Interviewer: The target is a MIP18 family-like domain-containing protein: MAKIDQLNETEQDILEIIKTVPDPEVSVNIVDLGLIYEVDHNEEDKQIHVIMTLSARGCPVGDTILQHVQTVVSNMYPGFHVDVDLVWEPQWTPELITEDGRAQLDGGF

The starting binder is an antibody Fv: VH: QVQLQQSGPRLVRPSQTLSLTCAISGDSVNSKVIVVSWIRQSPSRGLEWLGRTVIAWDVTNYYAVSVKSRITVNPDTSRNQFTLQLNSVTPEDTALYYCAREIYRILTGEYEEYWGQGTLVTVSS VL: QSALTQPASVSGSPGQSITISCTGTSSNIGDYDVVSWYQQHPDKAPKVLLYDVSKRTSGVSSRFSGSKSGNTASLTISGLQAEDQADYHCSSQAKRNVLVFGGGTKLTVL

Here is the predicted structure of the unmutated complex.
């Protein structure tokens, strides 16, 4: 499993903030699309690190999504240095889409 | 089916501005994300990428270094049209100009490109 | 001065395999894994065959495959057919959202 299911309480709060970022194409949030792999919070160093992926390496909107994630987290954690990094391992698959994400894609809420 | 229709003059004089329009139609155009590239082709230079416009909440334009001082792409999202302007043209700008719609399917990782028919532009006095 | 170098021409016989190379630098092919391959028949617009180094677009035969090693990407066409005779172009990301093309390769099927 990705490290997303081992978050502490603060990291869970950060993940909920990241849920406010939709994919611009499908209008489902990027957490429910399975694009967020890790969230690390370090109170002593005032650092937040988000590790995420995309479905394709050449995706032109990747810069826009990363910037939006960085912005929403930074706004809620002033004084923290927020890094958002793209990784390609493990490779994203549609199996990483959550049940809520799948329901939104199938049903169009 | 996505279709791109190009229009614009085929003869432009040196030092003037080349202006080409790309109109996009088809059932894929209801996407909130639009990515369009401009490419030109000549016998001496081959394929040459000129720029990419990415519309996703905001409009961002990316241009090739070789033309970035002279190029502008103006989207008209209400008409699904993109207008390329290339200033101060010389005969070396003579080429077949293409626009292309690029589609990345986030859910499958699939990629498609749809190209316009091409517009041959001659820069000559 | 093309950012990506391709051989000017290659040839093969029907049924054979051929490979077309596309060599760049660490700052484009080396760093990005965002390489596309295009087929262009005379008087037609290019058609994308492969993207992201090795992924085929919909409807493209599995005879077309792609790979990358270091700063060189390769297109391999197996089971060569007469209709494969065309120009082939590579492209790579050189910076996010900035692309470059190779000089093109004419494939002759003999």
């Amino acid at each position: 499993m990705a490290k997303i299911d081992q978050l502490n309480e603060t990291e869970q709060d950060i993940l909920e903030i990241i849920k406010t970022v939709p994919d611009p194409e499908v209008s489902v949030n990027i957490v429910d699309l399975g694009l967020i792999y890790e969230v690390d919070h370090n109170e002593e160093d005032k650092q937040i690190h988000v590790i995420m992926t995309l479905s394709a390496r050449g995706c032109p909107v990747g810069d826009t999504i990363l910037q939006h994630v960085q912005t929403v987290v930074s706004n809620m954690y002033p004084g923290f240095h927020v890094d958002v990094d793209l990784v390609w391992e493990p490779q994203w698959t549609p199996e990483l889409i959550t049940e809520d994400g799948r329901a939104q894609l199938d049903g169009g809420f | 089916q996505v279709q791109l229709q190009q229009s614009g003059p085929r003869l432009v004089r040196p030092s003037q501005t080349l202006s080409l329009t790309c109109a996009i139609s088809g059932d894929s155009v209801n996407s909130k994300v639009i990515v369009v590239s401009w490419i030109r082709q000549s016998p001496s230079r081959g394929l040459e990428w000129l720029g990419r416009t990415v519309i996703a909440w905001d409009v961002t334009n990316y241009y090739a270094v070789s033309v970035k001082s002279r190029i502008t792409v103006n989207p008209d999202t209400s008409r699904n049209q993109f207008t390329l302007q290339l200033n101060s043209v010389t005969p070396e700008d003579t080429a077949l100009y293409y626009c292309a719609r690029e589609i990345y399917r986030i859910l499958t990782g699939e990629y498609e490109e749809y190209w316009g028919q091409g517009t041959l532009v001659t820069v000559s006095s | 001065q093309s950012a990506l170098t391709q051989p000017a021409s290659v040839s093969g016989s029907p049924g054979q395999s051929i490979t077309i190379s596309c060599t760049g630098t660490s700052s484009n092919i080396g760093d990005y894994d965002v390489v596309s391959w295009y087929q262009q028949h005379p008087d037609k617009a290019p058609k994308v065959l492969l993207y992201d180094v090795s992924k085929r677009t919909s409807g493209v035969s599995s005879r077309f495959s792609g790979s990358k090693s270091g700063n060189t990407a390769s297109l391999t066409i197996s089971g060569l057919q007469a209709e494969d005779q065309a120009d082939y172009h590579c492209s790579s990301q050189a910076k996010r959202n900035v692309l470059v093309f190779g000089g093109g390769t004419k494939l002759t099927v003999l």

Where do they meet?

Designer: Mainly at two target loops, Pro22 to Ser27 and Ser55 to Val61, and the helix carrying Asp63, Thr64 and His68. Target residues have no prefix, while H: and L: mark the binder's heavy and light chains, each numbered sequentially. All structures and outcomes here are computed predictions, untested by experiment.

Interviewer: What happens with tyrosine in place of H:Val54, threonine in place of H:Gly109 and glutamine in place of L:Asp52?

Designer: H:Val54 rests on Pro60 and Val61, H:Gly109 grazes Ser55 and Ala56, and L:Asp52 hydrogen-bonds to the backbone of Arg57 and Gly58. The predicted effect is strongly negative, so the starting design remains the baseline. The mutant cannot be placed reliably; tyrosine may crowd Pro60, but no substitution is isolated.

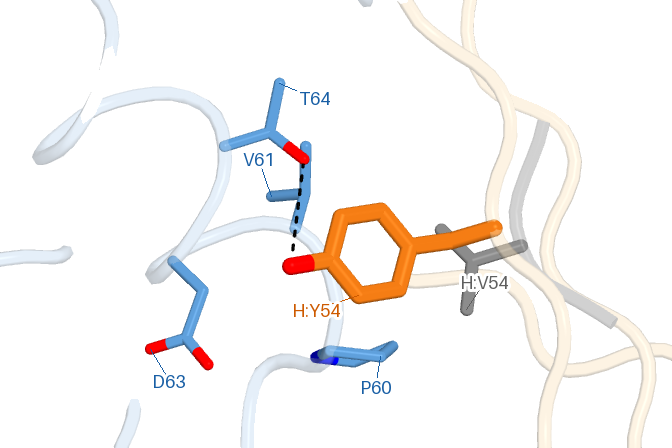
Tyrosine in place of H:Val54 near Pro60 and Val61, with the old side chain gray, the new orange and target residues blue. These views use one predicted model apiece and draw its polar contacts as dashes; a bond that most other predictions lack is treated as absent in the text.

Interviewer: And serine in place of H:Tyr104, with isoleucine in place of L:Asn97?

Designer: H:Tyr104, in CDR-H3, covers Ala56, Cys59 and Pro60, while L:Asn97 hydrogen-bonds to Pro60's backbone. This is a large predicted loss. Both replacements only skim the target, probably because serine is too small and isoleucine's side chain cannot hydrogen-bond.

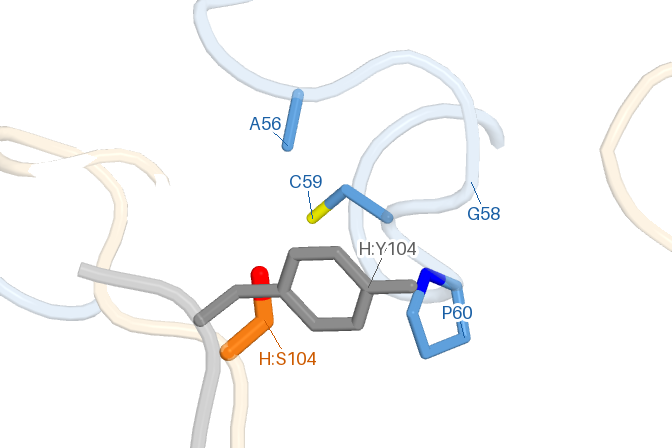
Serine in place of H:Tyr104, beside Ala56, Cys59 and Pro60.

Interviewer: What about tyrosine in place of H:Trp57, lysine in place of H:Ile106 and phenylalanine in place of L:Arg96?

Designer: H:Trp57 lies against Pro22, Pro24, Thor64 and His68. H:Ile106 touches Asp23 and Val26, its backbone bonding to Glu25 and Ser55, and L:Arg96 forms a salt bridge with Asp63. The combination is predicted to be tolerated, but is not kept. Tyrosine preserves the ring contacts and hydrogen-bonds to Pro22's backbone, while lysine pairs with Asp23, perhaps offsetting the lost Asp63 bridge.

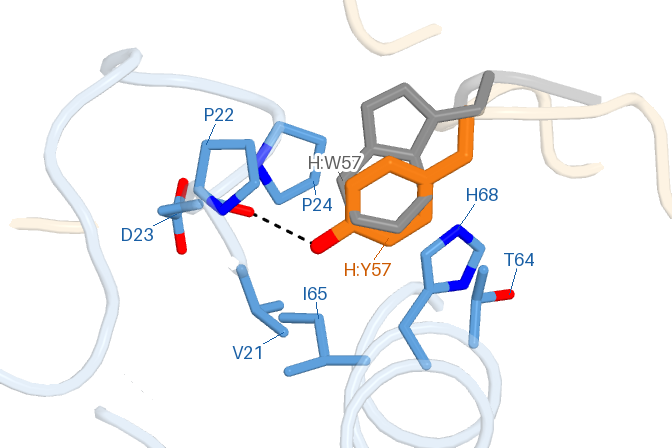
Tyrosine in place of H:Trp57, among Pro22, Pro24, Thor64 and His68.

Interviewer: How about tryptophan in place of H:Val33 and tyrosine in place of H:Ile106?

Designer: H:Val33 meets Pro24 and Glu25, on the loop that H:Ile106 also grips. The pair is predicted to impair binding. Tryptophan retains only Pro24. Tyrosine reaches Leu33 and Trp92 and hydrogen-bonds to Asp23, but the backbone bonds disappear, suggesting that CDR-H3 shifts.

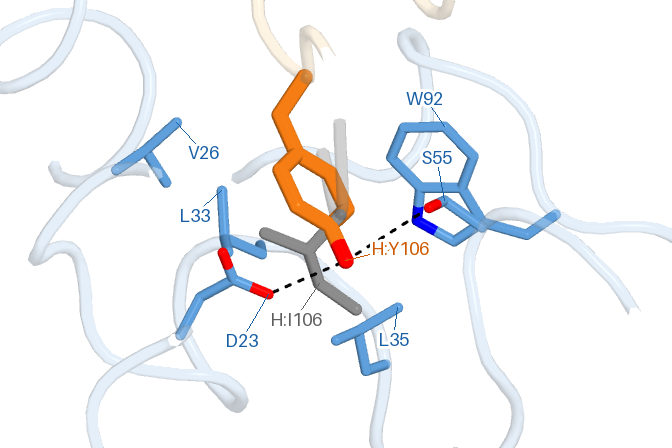
Tyrosine in place of H:Ile106 near Asp23, Leu33 and Trp92, with the old binder overlaid on the new pose.

Interviewer: And phenylalanine in place of H:Ile106, glutamine in place of L:Lys55 and tryptophan in place of L:Leu99?

Designer: H:Ile106 sits against Asp23 and Val26, L:Lys55 brushes Ser55 and Gln91, and L:Leu99 makes no lasting contact. This mutant is predicted to improve binding and becomes the baseline. Phenylalanine keeps the backbone bonds and nestles among Val26, Leu33, Leu35 and Trp92. Filling that hydrophobic pocket is the likeliest explanation, since neither light-chain replacement engages the target.

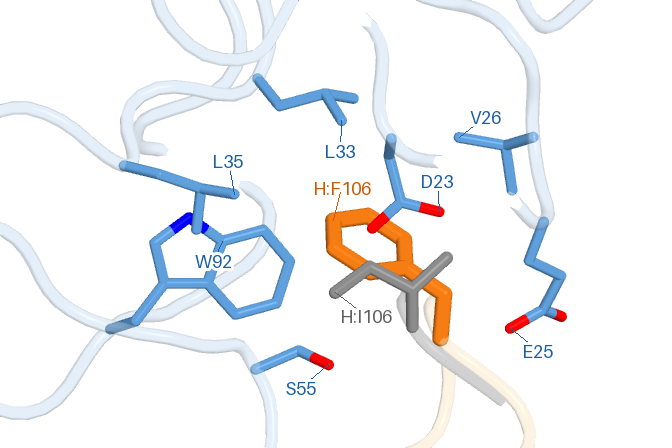
Phenylalanine in place of H:Ile106, with Val26, Leu33, Leu35 and Trp92.

Interviewer: What comes of glutamine in place of H:Gly109 and valine in place of L:Ala94?

Designer: Neither original residue touches the target consistently. Predicted binding is essentially unchanged, and the baseline stays. Glutamine reaches Trp92 and bonds to Ser55's backbone, but H:Phe106 loses its own Ser55 bond and other contacts lapse, which looks like an even trade.

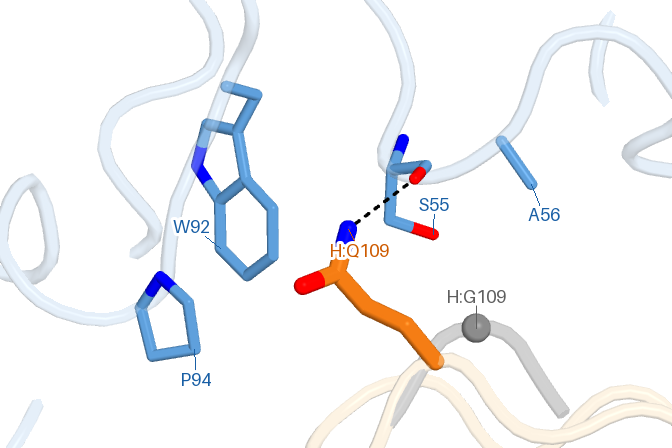
Glutamine in place of H:Gly109, near Ser55 and Trp92.

Interviewer: Suppose glutamine in place of H:Gly109 comes with lysine in place of L:Gln55?

Designer: Again, neither has a steady target partner. The predicted effect is neutral, and neither substitution is retained. The Ser55 trade recurs and the restored lysine stays unengaged, suggesting that L:Gln55 contributes little.

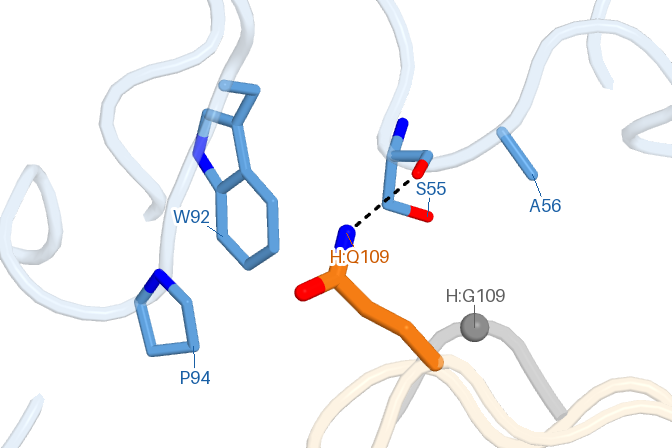
Glutamine in place of H:Gly109, with Ser55, Ala56, Trp92 and Pro94.

Interviewer: What about serine in place of H:Asn30 and proline in place of L:Asp52?

Designer: In this baseline, H:Asn30 grazes Glu25, and L:Asp52 only skims Ala56 to Gly58. These substitutions are predicted to diminish binding. Neither replacement holds a contact. Losing such faint touches explains little, though proline might distort CDR-L2.

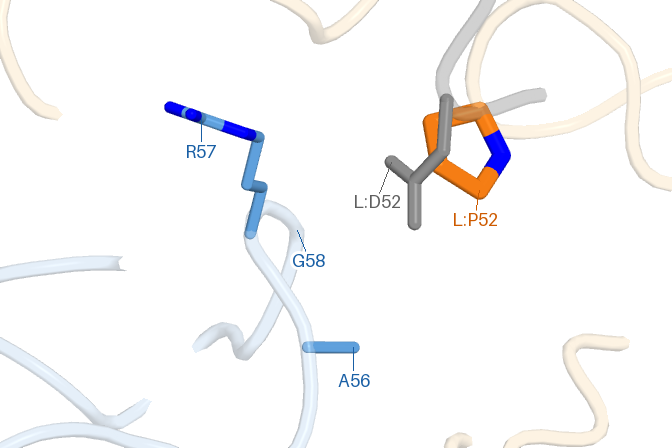
Proline in place of L:Asp52, near Ala56, Arg57 and Gly58.

Interviewer: And tyrosine in place of H:Lys32, with leucine in place of H:Trp57?

Designer: H:Lys32 lightly touches Pro24, Glu25 and Ser27, whereas H:Trp57 spans Pro22, Pro24 and the helix. The predicted effect is negative. Tyrosine is as peripheral as the lysine, but leucine keeps just a glancing contact with His68. Since tyrosine preserves the packing at H:57, that surface seems to need an aromatic ring.

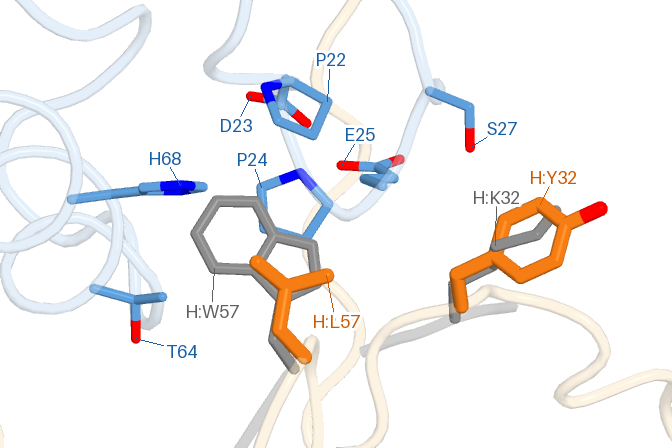
Leucine in place of H:Trp57 and tyrosine in place of H:Lys32, around Pro24, Ser27 and His68.

Interviewer: What follows from asparagine in place of H:Thr60 and phenylalanine in place of H:Glu112?

Designer: H:Thr60, in CDR-H2, scarcely reaches Thr64, and H:Glu112 has no stable contact. The result is a predicted gain, and both enter the baseline. Asparagine hydrogen-bonds to Thr64, as does nearby H:Asp58 now. This polar grip on the helix plausibly helps, although H:Phe112, still off the target, could act indirectly.

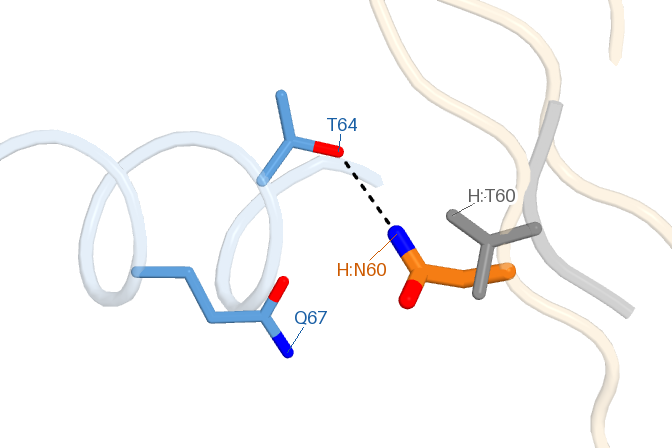
Asparagine in place of H:Thr60, beside Thr64 and Gln67.

Interviewer: How about isoleucine in place of H:Val33, glutamine in place of H:Glu110 and leucine in place of L:Arg96?

Designer: H:Val33 contacts Pro24, Glu25 and Val61, H:Glu110 leans on Pro60, and L:Arg96 pairs with Asp63 while touching Leu86. The mutant is predicted to be severely damaging. Isoleucine keeps its partners, glutamine moves to Gly58, and leucine forfeits the salt bridge. H:Tyr104 also leaves Val61, so the cause may be a broader rearrangement around that loop.

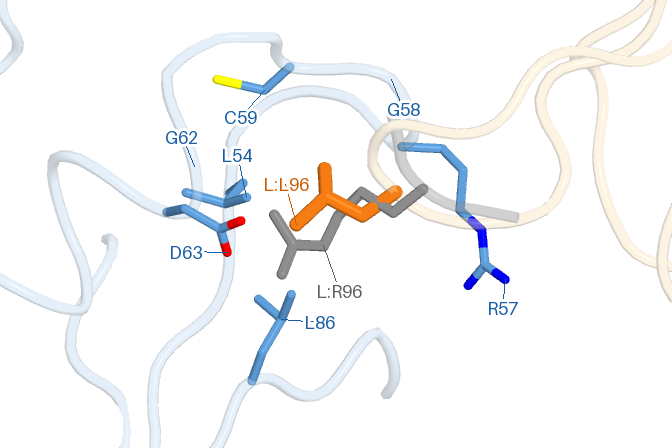
Leucine in place of L:Arg96, near Asp63 and Leu86.

Interviewer: And leucine in place of H:Tyr104, with serine in place of H:Phe106?

Designer: H:Tyr104 now hydrogen-bonds to Asp23 and touches Glu25 and Cys59 to Val61, while H:Phe106 fills its pocket. The predicted loss is large. Leucine holds only Glu25 and Pro60, and serine merely brushes Val26. Shrinking both side chains probably hollows out the interface's core.

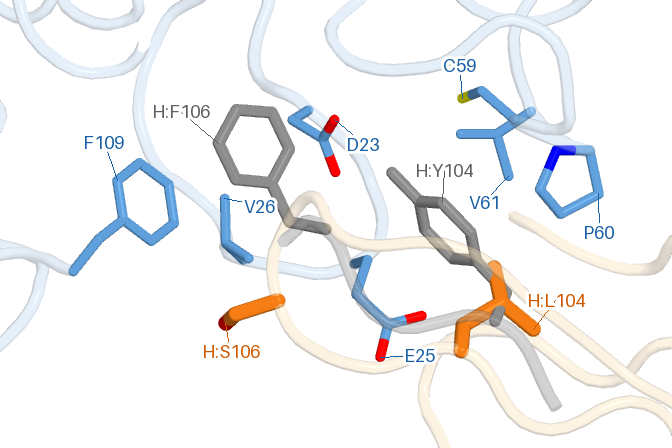
Serine in place of H:Phe106 and leucine in place of H:Tyr104, with Asp23, Val26 and Pro60.

Interviewer: What about threonine in place of H:Asn60 and leucine in place of L:Gln93?

Designer: H:Asn60 bonds to Thr64, and L:Gln93 grazes Arg57 and Gly58. Together the substitutions are predicted to impair binding. Leucine grazes the same residues, but threonine loses the hydrogen bond and H:Asp58 stops pressing against Thr64. That supports a role for asparagine without isolating it.

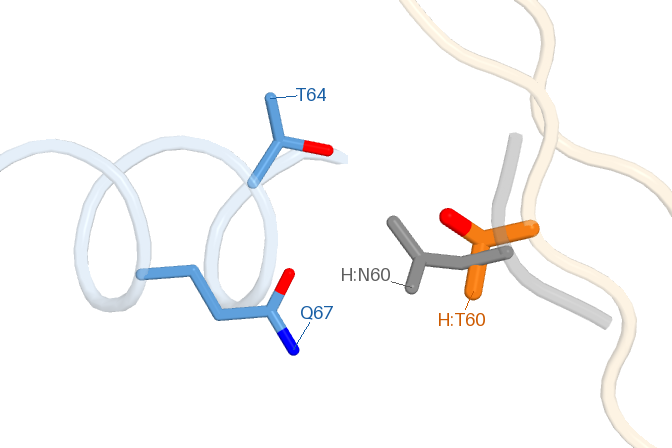
Threonine in place of H:Asn60, beside Thr64 and Gln67.

Interviewer: What happens with glycine in place of H:Asp58 and isoleucine in place of H:Tyr104?

Designer: H:Asp58 hydrogen-bonds to Thr64, and H:Tyr104 links both target loops. This mutant is predicted to diminish binding sharply. Glycine lets go of Thr64, while isoleucine misses Asp23, Cys59 and Val61. An aliphatic side chain apparently cannot replace tyrosine's ring and hydroxyl, though either substitution could contribute.

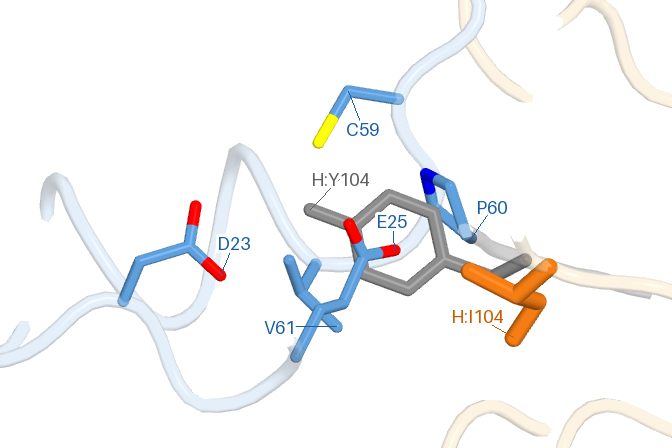
Isoleucine in place of H:Tyr104, among Asp23, Glu25, Pro60 and Val61.

Interviewer: And tryptophan in place of H:Val54, with alanine in place of H:Tyr104?

Designer: Both original residues press on Pro60, the tyrosine also reaching Asp23. The predicted effect is strongly negative. No dependable pose emerges, so contacts cannot explain it; excess bulk at H:54 and a cavity at H:104 are possibilities.

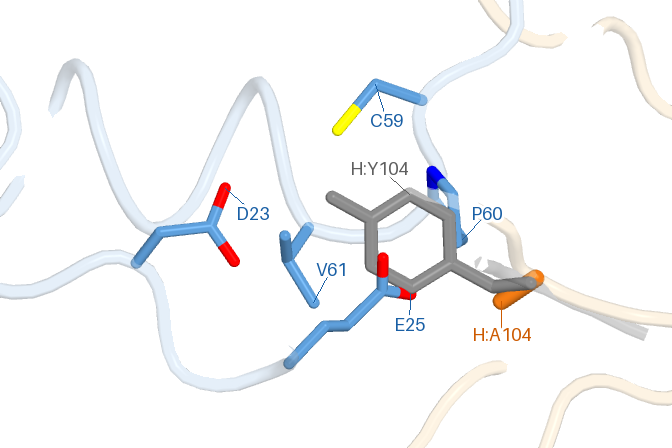
Alanine in place of H:Tyr104, with Asp23, Cys59 and Pro60.

Interviewer: How about aspartate in place of H:Leu107 and leucine in place of L:Arg96?

Designer: H:Leu107 touches Trp92, and L:Arg96 meets Asp63 and Leu86. The pair is predicted to be tolerated, leaving the baseline unchanged. Aspartate keeps Trp92 and gains a backbone bond to Ser55, though H:Phe106 loses its backbone bonds. This time L:Leu96 settles against Leu54 and Leu86, perhaps compensating for the salt bridge.

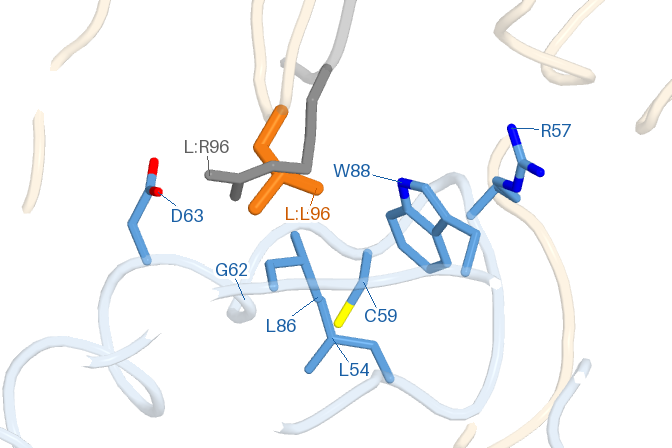
Leucine in place of L:Arg96, near Leu54, Asp63 and Leu86.

Interviewer: And proline in place of H:Ile34, with isoleucine in place of L:Arg96?

Designer: H:Ile34 has no regular target contact, while L:Arg96 supplies the Asp63 bridge. The outcome is a large predicted loss. Isoleucine makes only fleeting contacts, and H:Asp58 releases Thor64. Proline stays off the target but may bend CDR-H1 and disturb its neighbors.

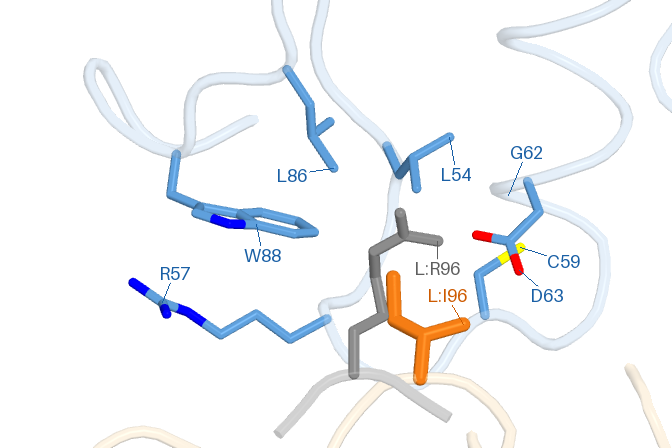
Isoleucine in place of L:Arg96, near Leu54, Asp63 and Leu86.

Interviewer: Which design is best overall?

Designer: The baseline carrying H:Asn60, H:Phe106, H:Phe112, L:Gln55 and L:Trp99, a large predicted gain over the start with a confidently modelled interface: VH: QVQLQQSGPRLVRPSQTLSLTCAISGDSVNSKVIVVSWIRQSPSRGLEWLGRTVIAWDVNNYYAVSVKSRITVNPDTSRNQFTLQLNSVTPEDTALYYCAREIYRFLTGEYFEYWGQGTLVTVSS VL: QSALTQPASVSGSPGQSITISCTGTSSNIGDYDVVSWYQQHPDKAPKVLLYDVSQRTSGVSSRFSGSKSGNTASLTISGLQAEDQADYHCSSQAKRNVWVFGGGTKLTVL

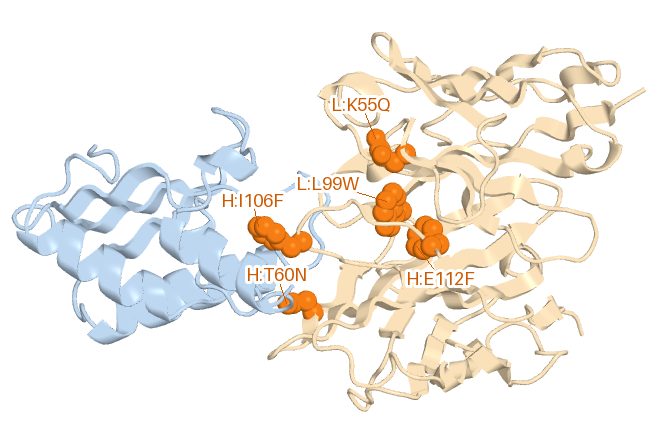
The final complex, with the target pale blue, the binder pale orange and side chains differing from the start as orange spheres.

Interviewer: So what does this target want from a binder?

Designer: The predictions favor aromatic anchors: tyrosine at H:104 linking Asp23 to the Pro60 loop, phenylalanine at H:106 in the pocket by Leu33 and Trp92, and tryptophan or tyrosine at H:57 against Pro22 and Pro24. They also favor hydrogen-bonding partners for Thor64, namely H:Asp58 and H:Asn60. Arginine at L:96 suits Asp63, though some combinations tolerate its loss.

The cautions are inferences, since every mutant combines substitutions. The predictions argue against small or aliphatic replacements for the anchors, large rings in place of H:Val33 or H:Val54, and proline at H:34 or L:52.